The target is a protein from cyanobacteria (Cyanophyceae) annotated as a transketolase, and the sequence used here may be just one domain of it. The binding site is built around the edge of a beta strand, the loops at either end of it, and a neighboring turn that carries an arginine.

Target sequence: MHLFSNRSKVLGALLTPLLLGAPVVAHEIETSTAGDVAATFHIEPSHHPTAGKPSTAWFALTRRGGQVIPLAQCNCQLAVYPVPYKAGKTPALIKPTLKSLDIERYKGIPAATITFLKAGMYELRLTGTAKPGANFQPFSLSYRVTVGG

The starting design is a minibinder of 78 residues: QITEIKVFANGKTKSLLAGEEYAFPFANLIMDLKAAKKKGASKAKINKIKEKLRKLAKKQGLKESKEQVEKIIAAILQ

Predicted starting complex, target first:
Amino acid sequence: MHLFSNRSKVLGALLTPLLLGAPVVAHEIETSTAGDVAATFHIEPSHHPTAGKPSTAWFALTRRGGQVIPLAQCNCQLAVYPVPYKAGKTPALIKPTLKSLDIERYKGIPAATITFLKAGMYELRLTGTAKPGANFQPFSLSYRVTVGG
Amino acid sequence: QITEIKVFANGKTKSLLAGEEYAFPFANLIMDLKAAKKKGASKAKINKIKEKLRKLAKKQGLKESKEQVEKIIAAILQ
Repeated sequence: MHLFSNRSKVLGALLTPLLLGAPVVAHEIETSTAGDVAATFHIEPSHHPTAGKPSTAWFALTRRGGQVIPLAQCNCQLAVYPVPYKAGKTPALIKPTLKSLDIERYKGIPAATITFLKAGMYELRLTGTAKPGANFQPFSLSYRVTVGG
Repeated sequence: QITEIKVFANGKTKSLLAGEEYAFPFANLIMDLKAAKKKGASKAKINKIKEKLRKLAKKQGLKESKEQVEKIIAAILQ
């Protein structure tokens, strides 16, 4: 029985989450180099995935002003790299298939199911170009995920 | 609820922590600054965007906001 251990952990967690390290971040936004696209990143069920358990990562791709860019308008690709890695040299560990997802206020956004095989830090890199009929500059955005065992 | 806004510029990543109601306003101004830099907008236009970012950082009231905004501005404009 872990009663005393559980009380100690609960007491520490209830007082000051900021004293336990970095602040709790619900979403992560990155803006593109061209400044015409941003993506809001989220990963479920936890921002700290467990190795061997599937997660759903999604990317709400938006224009300036917040208009959603659906996956249908994007030649988008997702690649997962170990951290650290050498850009252009280290091959991706996983290139998950992107599928459209309707979630929260977002319609048709890029999403992927990812199972991380080992604990560690990873970089998820989303790249994209506009399909015919859409108008945005090529982008490359990255998000870090720490996976536990 | 906190959102992290990341800016990759000049080979470096800079971060800004934003409260829920400030996250998209900050992201939009950062995108405005990047777009203005890319198209060679006037110094006056760039300065207007910089001041909007500074005012928003002040309005949000987080201790770290001023420093984080200045680092992002510097990275984009280098």

Nothing here was measured in an experiment; all structures and binding effects are computed predictions.

In the starting model, the binder's first strand pairs with the target's edge, with backbone hydrogen bonds from binder I2, E4 and K6 to target A26, H27 and I29. The binder's first helix lies alongside. From there, binder M31 nestles among target T31, G35, V37, A38 and R64, while polar neighbors reach toward the target's loops. All mutations below are in the binder, and each mutant is made from the best design so far and compared with it.

## Mutant 1: F8K+A35S

F8K+A35S comes out ahead in the prediction and becomes the best design so far. On the binder's strand, F8 only grazes target E30, whereas lysine lies against it, forms a salt bridge with it and hydrogen-bonds to target S142. Binder K6 also gains a salt bridge to E30. On the helix, serine turns alanine's faint contact with target R64 into a hydrogen bond. Both mutations give polar target groups a partner, though their contributions cannot be separated.

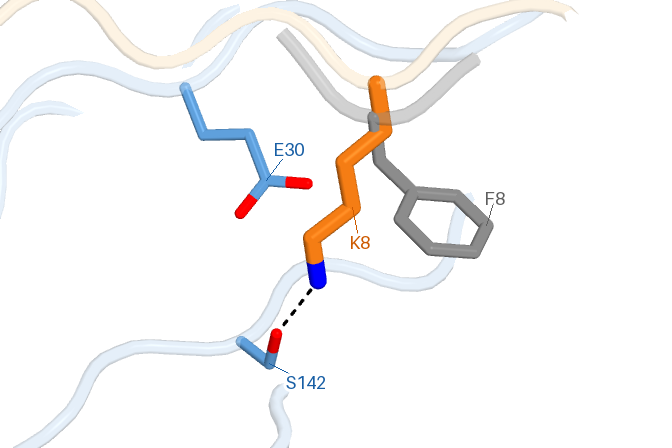
F8K beside target E30 and S142, with the old side chain in gray, the new one in orange and target residues in blue. In every panel, a dashed line is a polar contact in that particular model; some don't hold up in repeat predictions, and the text doesn't count them.

## Mutant 2: K6N+N28S

The predicted effect of K6N+N28S is strongly negative, and the pair is dropped. Binder K6 forms salt bridges with target E28 and E30 and reaches the backbone of target S142, while binder N28, on the helix, hydrogen-bonds to the backbone of target G65. The mutant cannot be placed reliably on the target. Shorter side chains and a lost charge are plausible causes, but either mutation could be responsible.

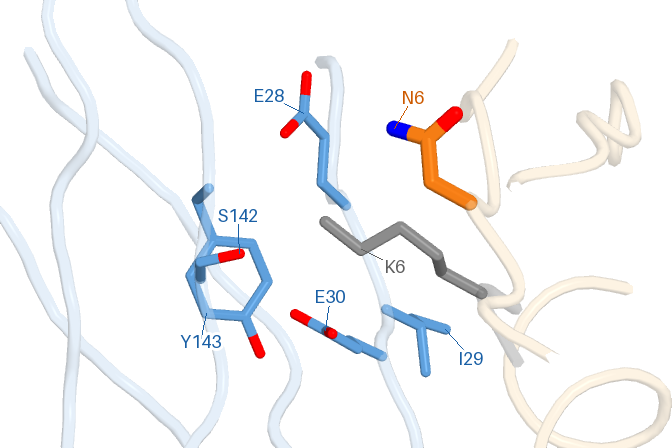
K6N with target E28, I29, E30, S142 and Y143.

## Mutant 3: D32Q

With D32Q, predicted binding is essentially unchanged, so the aspartate stays. Binder D32 forms a salt bridge from the helix to target R64, which glutamine merely brushes. Binder S35 also loses its hydrogen bond to that arginine, while binder F24 gains contact with target G65 and G66. Either the salt bridge is worth little or the new packing offsets its loss.

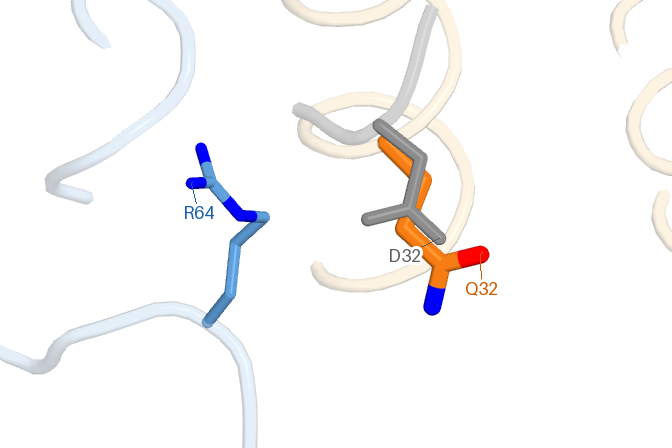
D32Q next to target R64.

## Mutant 4: E4V+A23M

E4V+A23M ranks far lower and is not kept. Valine preserves the strand's backbone bonds, rests against target V25 and removes a negative charge near target E28. On the helix, methionine presses against target I29, which alanine hardly reaches. Elsewhere, binder I30 loses target T31 and binder F24 picks up target Y106. These mostly harmless-looking changes do not explain so large a drop, although the bulkier methionine may nudge the helix out of place.

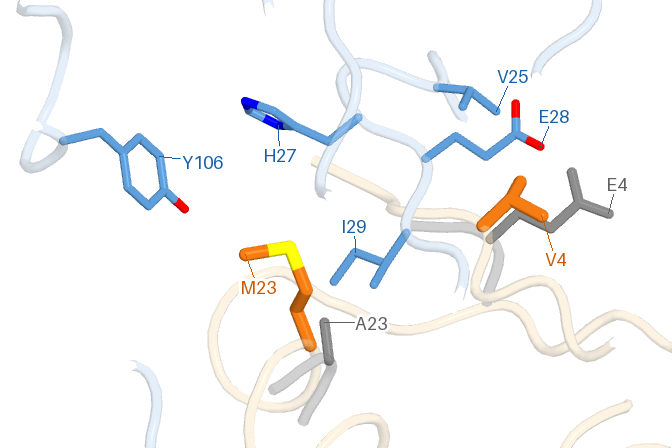
E4V+A23M with target V25, H27, E28, I29 and Y106.

## Mutant 5: F24S

F24S is expected to reduce affinity sharply, and phenylalanine is retained. On the binder's helix, the F24 ring lies against target I29, a hydrophobic side chain on the paired strand. With serine, the prediction finds no trustworthy binding arrangement. A small polar group probably cannot cover this greasy spot.

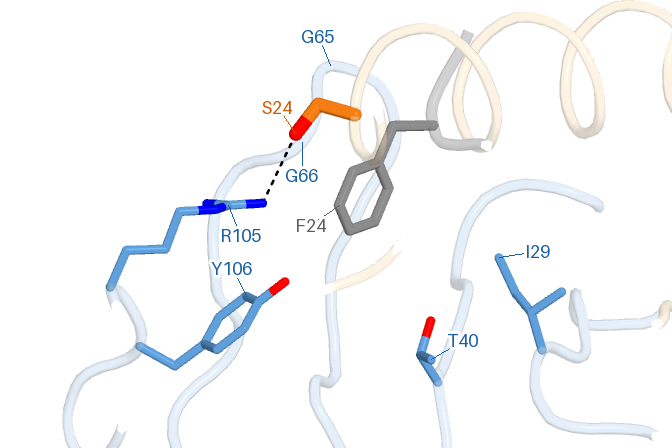
F24S among target I29, T40, G65, G66, R105 and Y106.

## Mutant 6: F24V+D32L

F24V+D32L comes out behind in the prediction and is set aside. Unlike phenylalanine, valine makes no lasting contact with target I29. Leucine replaces the salt bridge to target R64 with simple packing, and binder I30 loses touch with target T31. Taken with F24S, this suggests that binder position 24 needs reach as well as hydrophobicity, though D32L may share the blame.

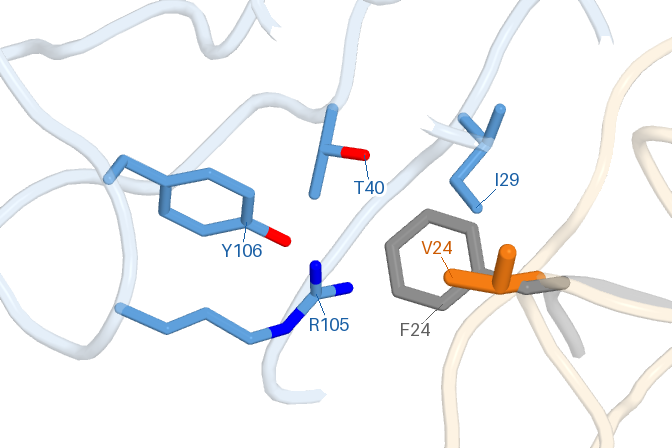
F24V with target I29, T40, R105 and Y106.

## Mutant 7: N28G

Predicted binding is greatly reduced by N28G, so asparagine stays. Glycine has no side chain to hydrogen-bond to the backbone of target G65, and over on the strand, binder K6 loses its salt bridge to target E30. Glycine also tends to destabilize helices, so the cost may combine a lost anchor with a looser helix.

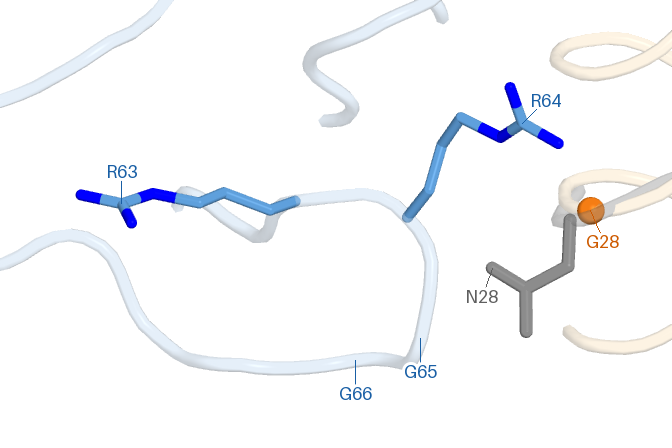
N28G facing target R63, R64, G65 and G66.

## Mutant 8: M31Y

M31Y has a large negative predicted effect and is discarded. Methionine fits among target T31, G35, V37, A38 and R64. Tyrosine instead lies against target A34 and G35 and hydrogen-bonds to the A34 backbone. Binder K6 loses its hold on target E30 and S142, despite new packing by binder K6 against target E28 and by binder N28 against target R64. The rigid ring seems unable to enter the hollow that flexible methionine fills.

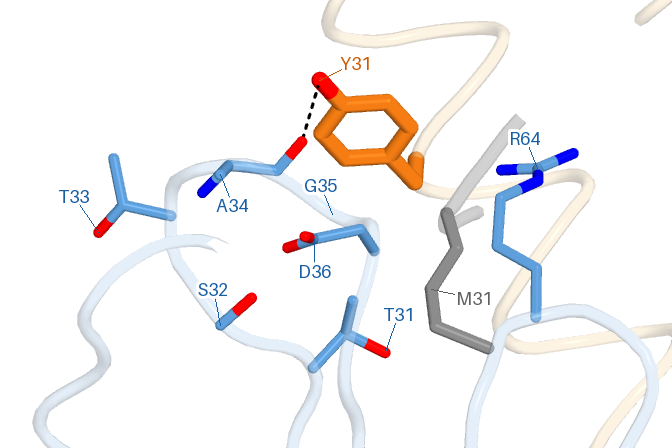
M31Y with target T31, A34, G35, D36 and R64.

## Mutant 9: K34N

K34N falls far behind in the prediction, and lysine remains. From the helix, binder K34 hydrogen-bonds to the backbone of target T31 and S32 and to the T31 side chain, while leaning on target G35. The mutant's placement is too uncertain to interpret. Asparagine can also donate hydrogen bonds, but it is probably too short to reach into this loop.

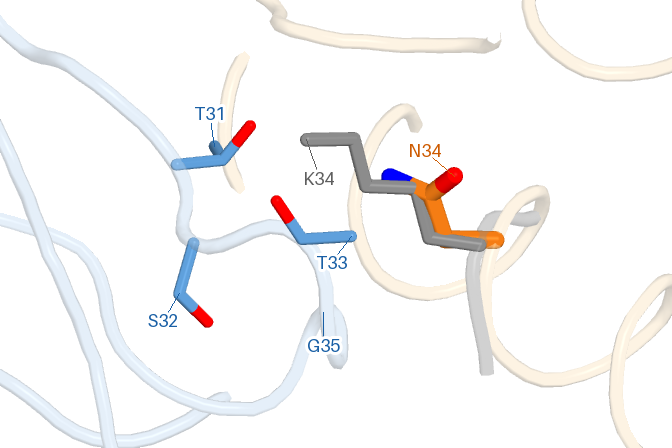
K34N beside target T31, S32, T33 and G35.

## Mutant 10: N28E

N28E ranks about level with the best design so far and is not adopted. Glutamate keeps a hydrogen bond to the backbone of target G65, adds a bond to that of G66, and rests against target R64 and G65. The extra contacts bring no clear predicted gain. Set against N28G, the result suggests that either polar side chain can serve, provided it reaches the backbone of this turn.

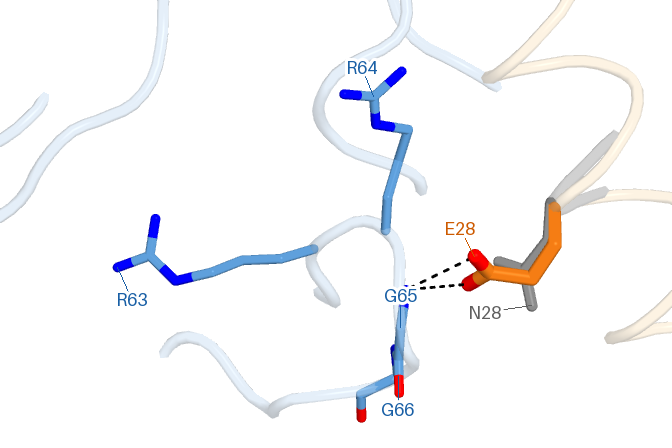
N28E facing target R63, R64, G65 and G66.

## Mutant 11: K6L+M31Y

K6L+M31Y is expected to reduce affinity greatly, and neither mutation is kept. No dependable complex emerges. Leucine cannot reproduce the salt bridges from binder K6 to target E28 and E30, and tyrosine replaces the methionine seated by target V37 and A38. Since M31Y alone already ranks far lower, the separate cost of K6L is unknown.

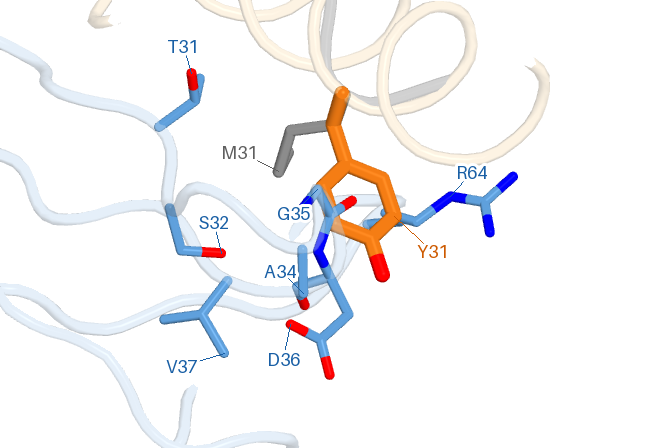
M31Y laid onto the earlier design's pose, with target T31, A34, G35, V37 and R64.

## Mutant 12: E4R

Predicted binding is improved by E4R, which joins F8K+A35S in the best design so far. Binder E4 sits close to target E28, where like charges should repel. Arginine forms a salt bridge there and keeps the backbone bonds to target H27 and I29. Because this mutation stands alone, it is good evidence that the model favors positive charge opposite the target's acidic strand.

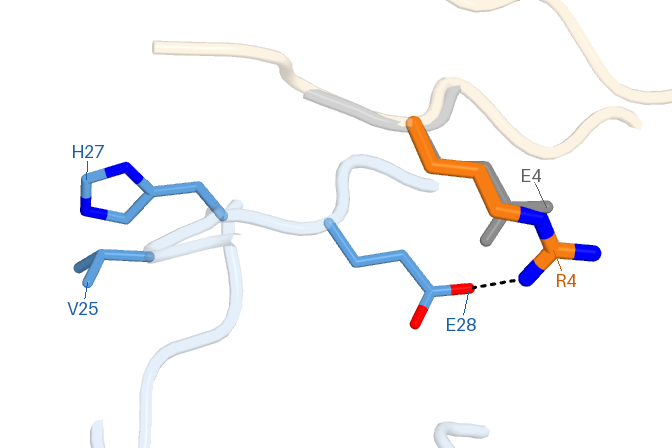
E4R with target V25, H27 and E28.

## Mutant 13: M31K

M31K ranks much lower, so methionine stays. The mutant has no reliable docked structure to compare with methionine's fit against target T31, V37 and A38. Lysine is similarly long and flexible, but it would bring a charge into a largely nonpolar hollow beside the positive target R64, which is a likely source of the penalty.

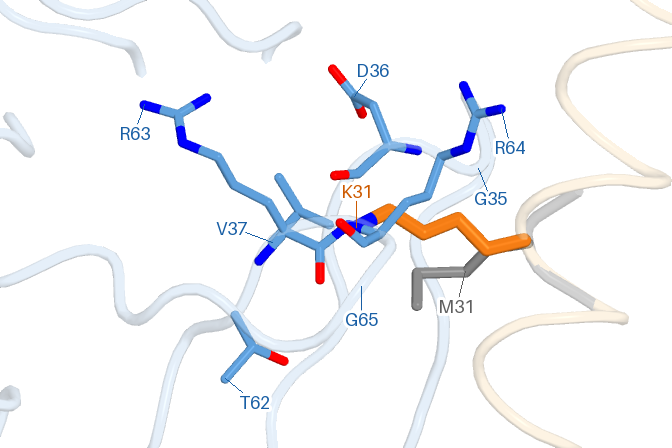
M31K laid onto the earlier design's pose, with target G35, D36, V37, R63 and R64.

## Mutant 14: M31R

For M31R, the predicted effect is also strongly negative, and the mutation is dropped. Again the binder cannot be positioned with confidence once methionine leaves its hollow. Target D36 is nearby, but it apparently offers too little to pay for burying a bulky cation next to target R64.

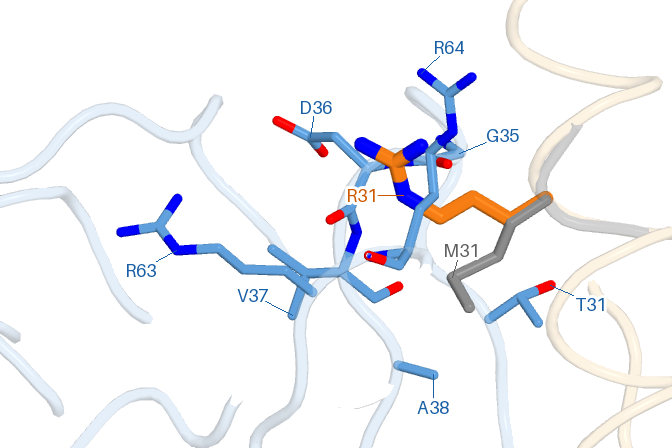
M31R laid onto the earlier design's pose, with target T31, D36, V37, A38 and R64.

## Mutant 15: A27F+S35T

A27F+S35T comes out far behind in the prediction and goes no further. On the helix, binder A27 sits against target I29, and binder S35 hydrogen-bonds to target R64. The mutant yields no credible binding geometry. A phenyl ring in a space suited to a methyl group could push the helix away, though threonine's part cannot be excluded.

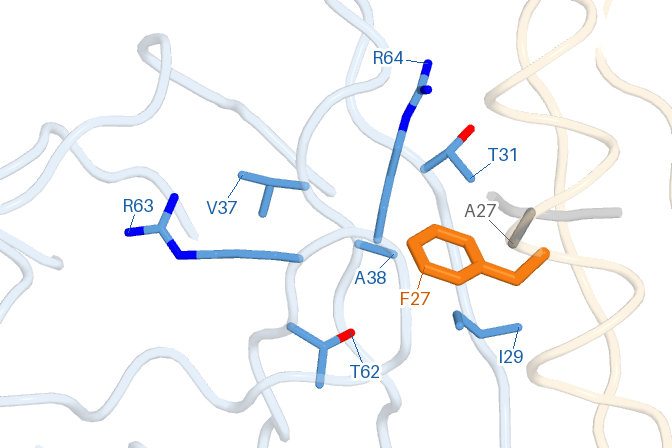
A27F among target I29, T31, V37, A38 and R64.

## Mutant 16: K8F+S35A

With K8F+S35A, predicted binding is reduced, so K8 and S35 remain. This reverses the first mutant, now with E4R present. Binder position 8 gives up its salt bridge to target E30 and its hydrogen bond to target S142, and position 35 loses its bond to target R64. Together these seem to outweigh any relief from removing a positive charge near target R125.

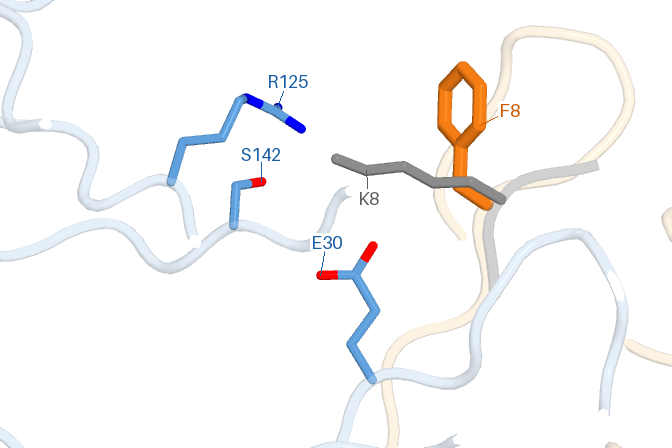
K8F with target E30, R125 and S142.

## Mutant 17: D32S+K38R

D32S+K38R is expected to enhance affinity, and both mutations enter the best design so far. On the helix, binder K38 only skims target A34 and Q137, whereas arginine settles against A34 and hydrogen-bonds to its backbone. Serine at binder position 32 gives up the salt bridge to target R64, a loss also tolerated in D32Q. The new loop contact is a tempting explanation, but neither mutation is tested alone.

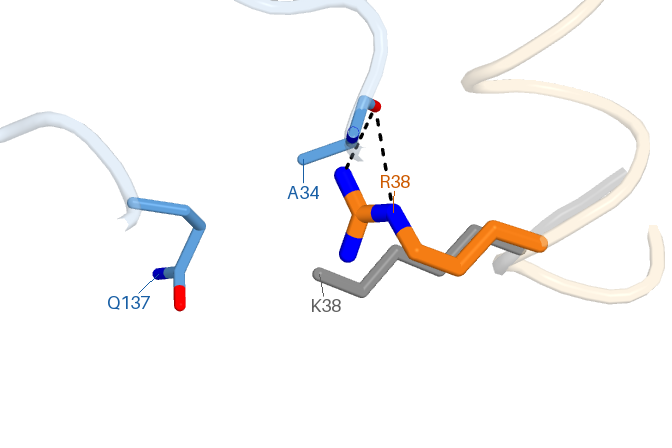
K38R near target A34 and Q137.

## Mutant 18: K34N

Made again with E4R and D32S+K38R in place, K34N ranks lower and is not kept. The drop is less severe than before, and this time the contacts can be read. Asparagine makes only glancing contact with target T31 through G35, and lysine's hydrogen bonds are gone. A new backbone bond from binder K6 to target T31 does not make up the difference, which supports the idea that length matters at position 34.

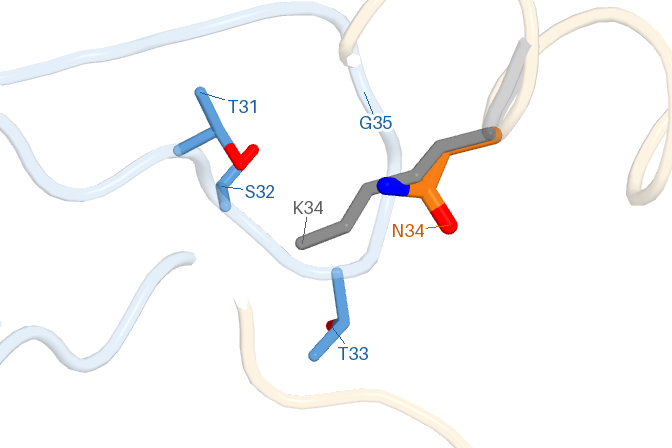
K34N with target T31, S32, T33 and G35.

## What this target wants from a binder

The best design overall carries E4R+F8K+D32S+A35S+K38R. It ranks far higher than the start, and its interface is predicted with confidence.

Final sequence: QITRIKVKANGKTKSLLAGEEYAFPFANLIMSLKSAKRKGASKAKINKIKEKLRKLAKKQGLKESKEQVEKIIAAILQ

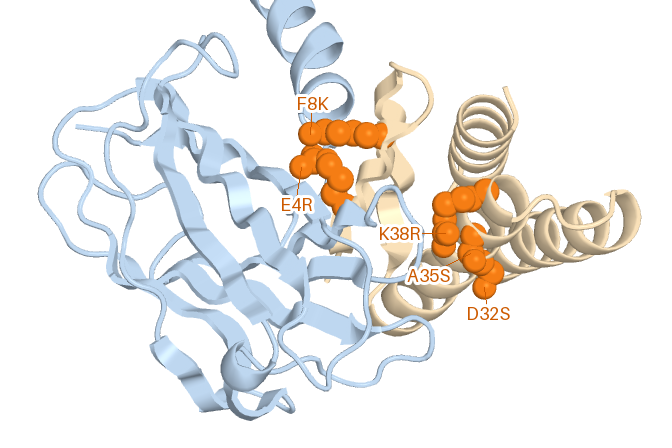
The whole final complex, with the target in pale blue, the binder in pale orange and side chains that differ from the start as orange spheres.

The predictions favor a binder strand that pairs with the backbone of target A26, H27 and I29 and presents long, positive side chains at positions 4, 6 and 8 toward target E28 and E30. In the final model, binder K6 and K8 form salt bridges while R4 simply lies against target V25 and E28, so the overall charge match may matter more than any one bridge.

On the binder's helix, they favor methionine at 31 for the hollow by target V37 and A38, and probably a small residue at 27 against target I29. Phenylalanine is preferred at 24, although it is not among the final model's main contacts. The target's loops call for polar side chains that reach their backbone: asparagine or glutamate at binder position 28, lysine at 34 and possibly arginine at 38. Serine at 35 offers target R64 a hydrogen bond, while the salt bridge from position 32 appears dispensable.

The predictions argue against an acid at binder position 4, a positive charge or a tyrosine ring at 31, and shorter side chains at 24, 28 or 34. Less certainly, since the evidence comes from paired mutations, they also discourage removing the charge at 6 or 8 and adding bulk at 23 or 27.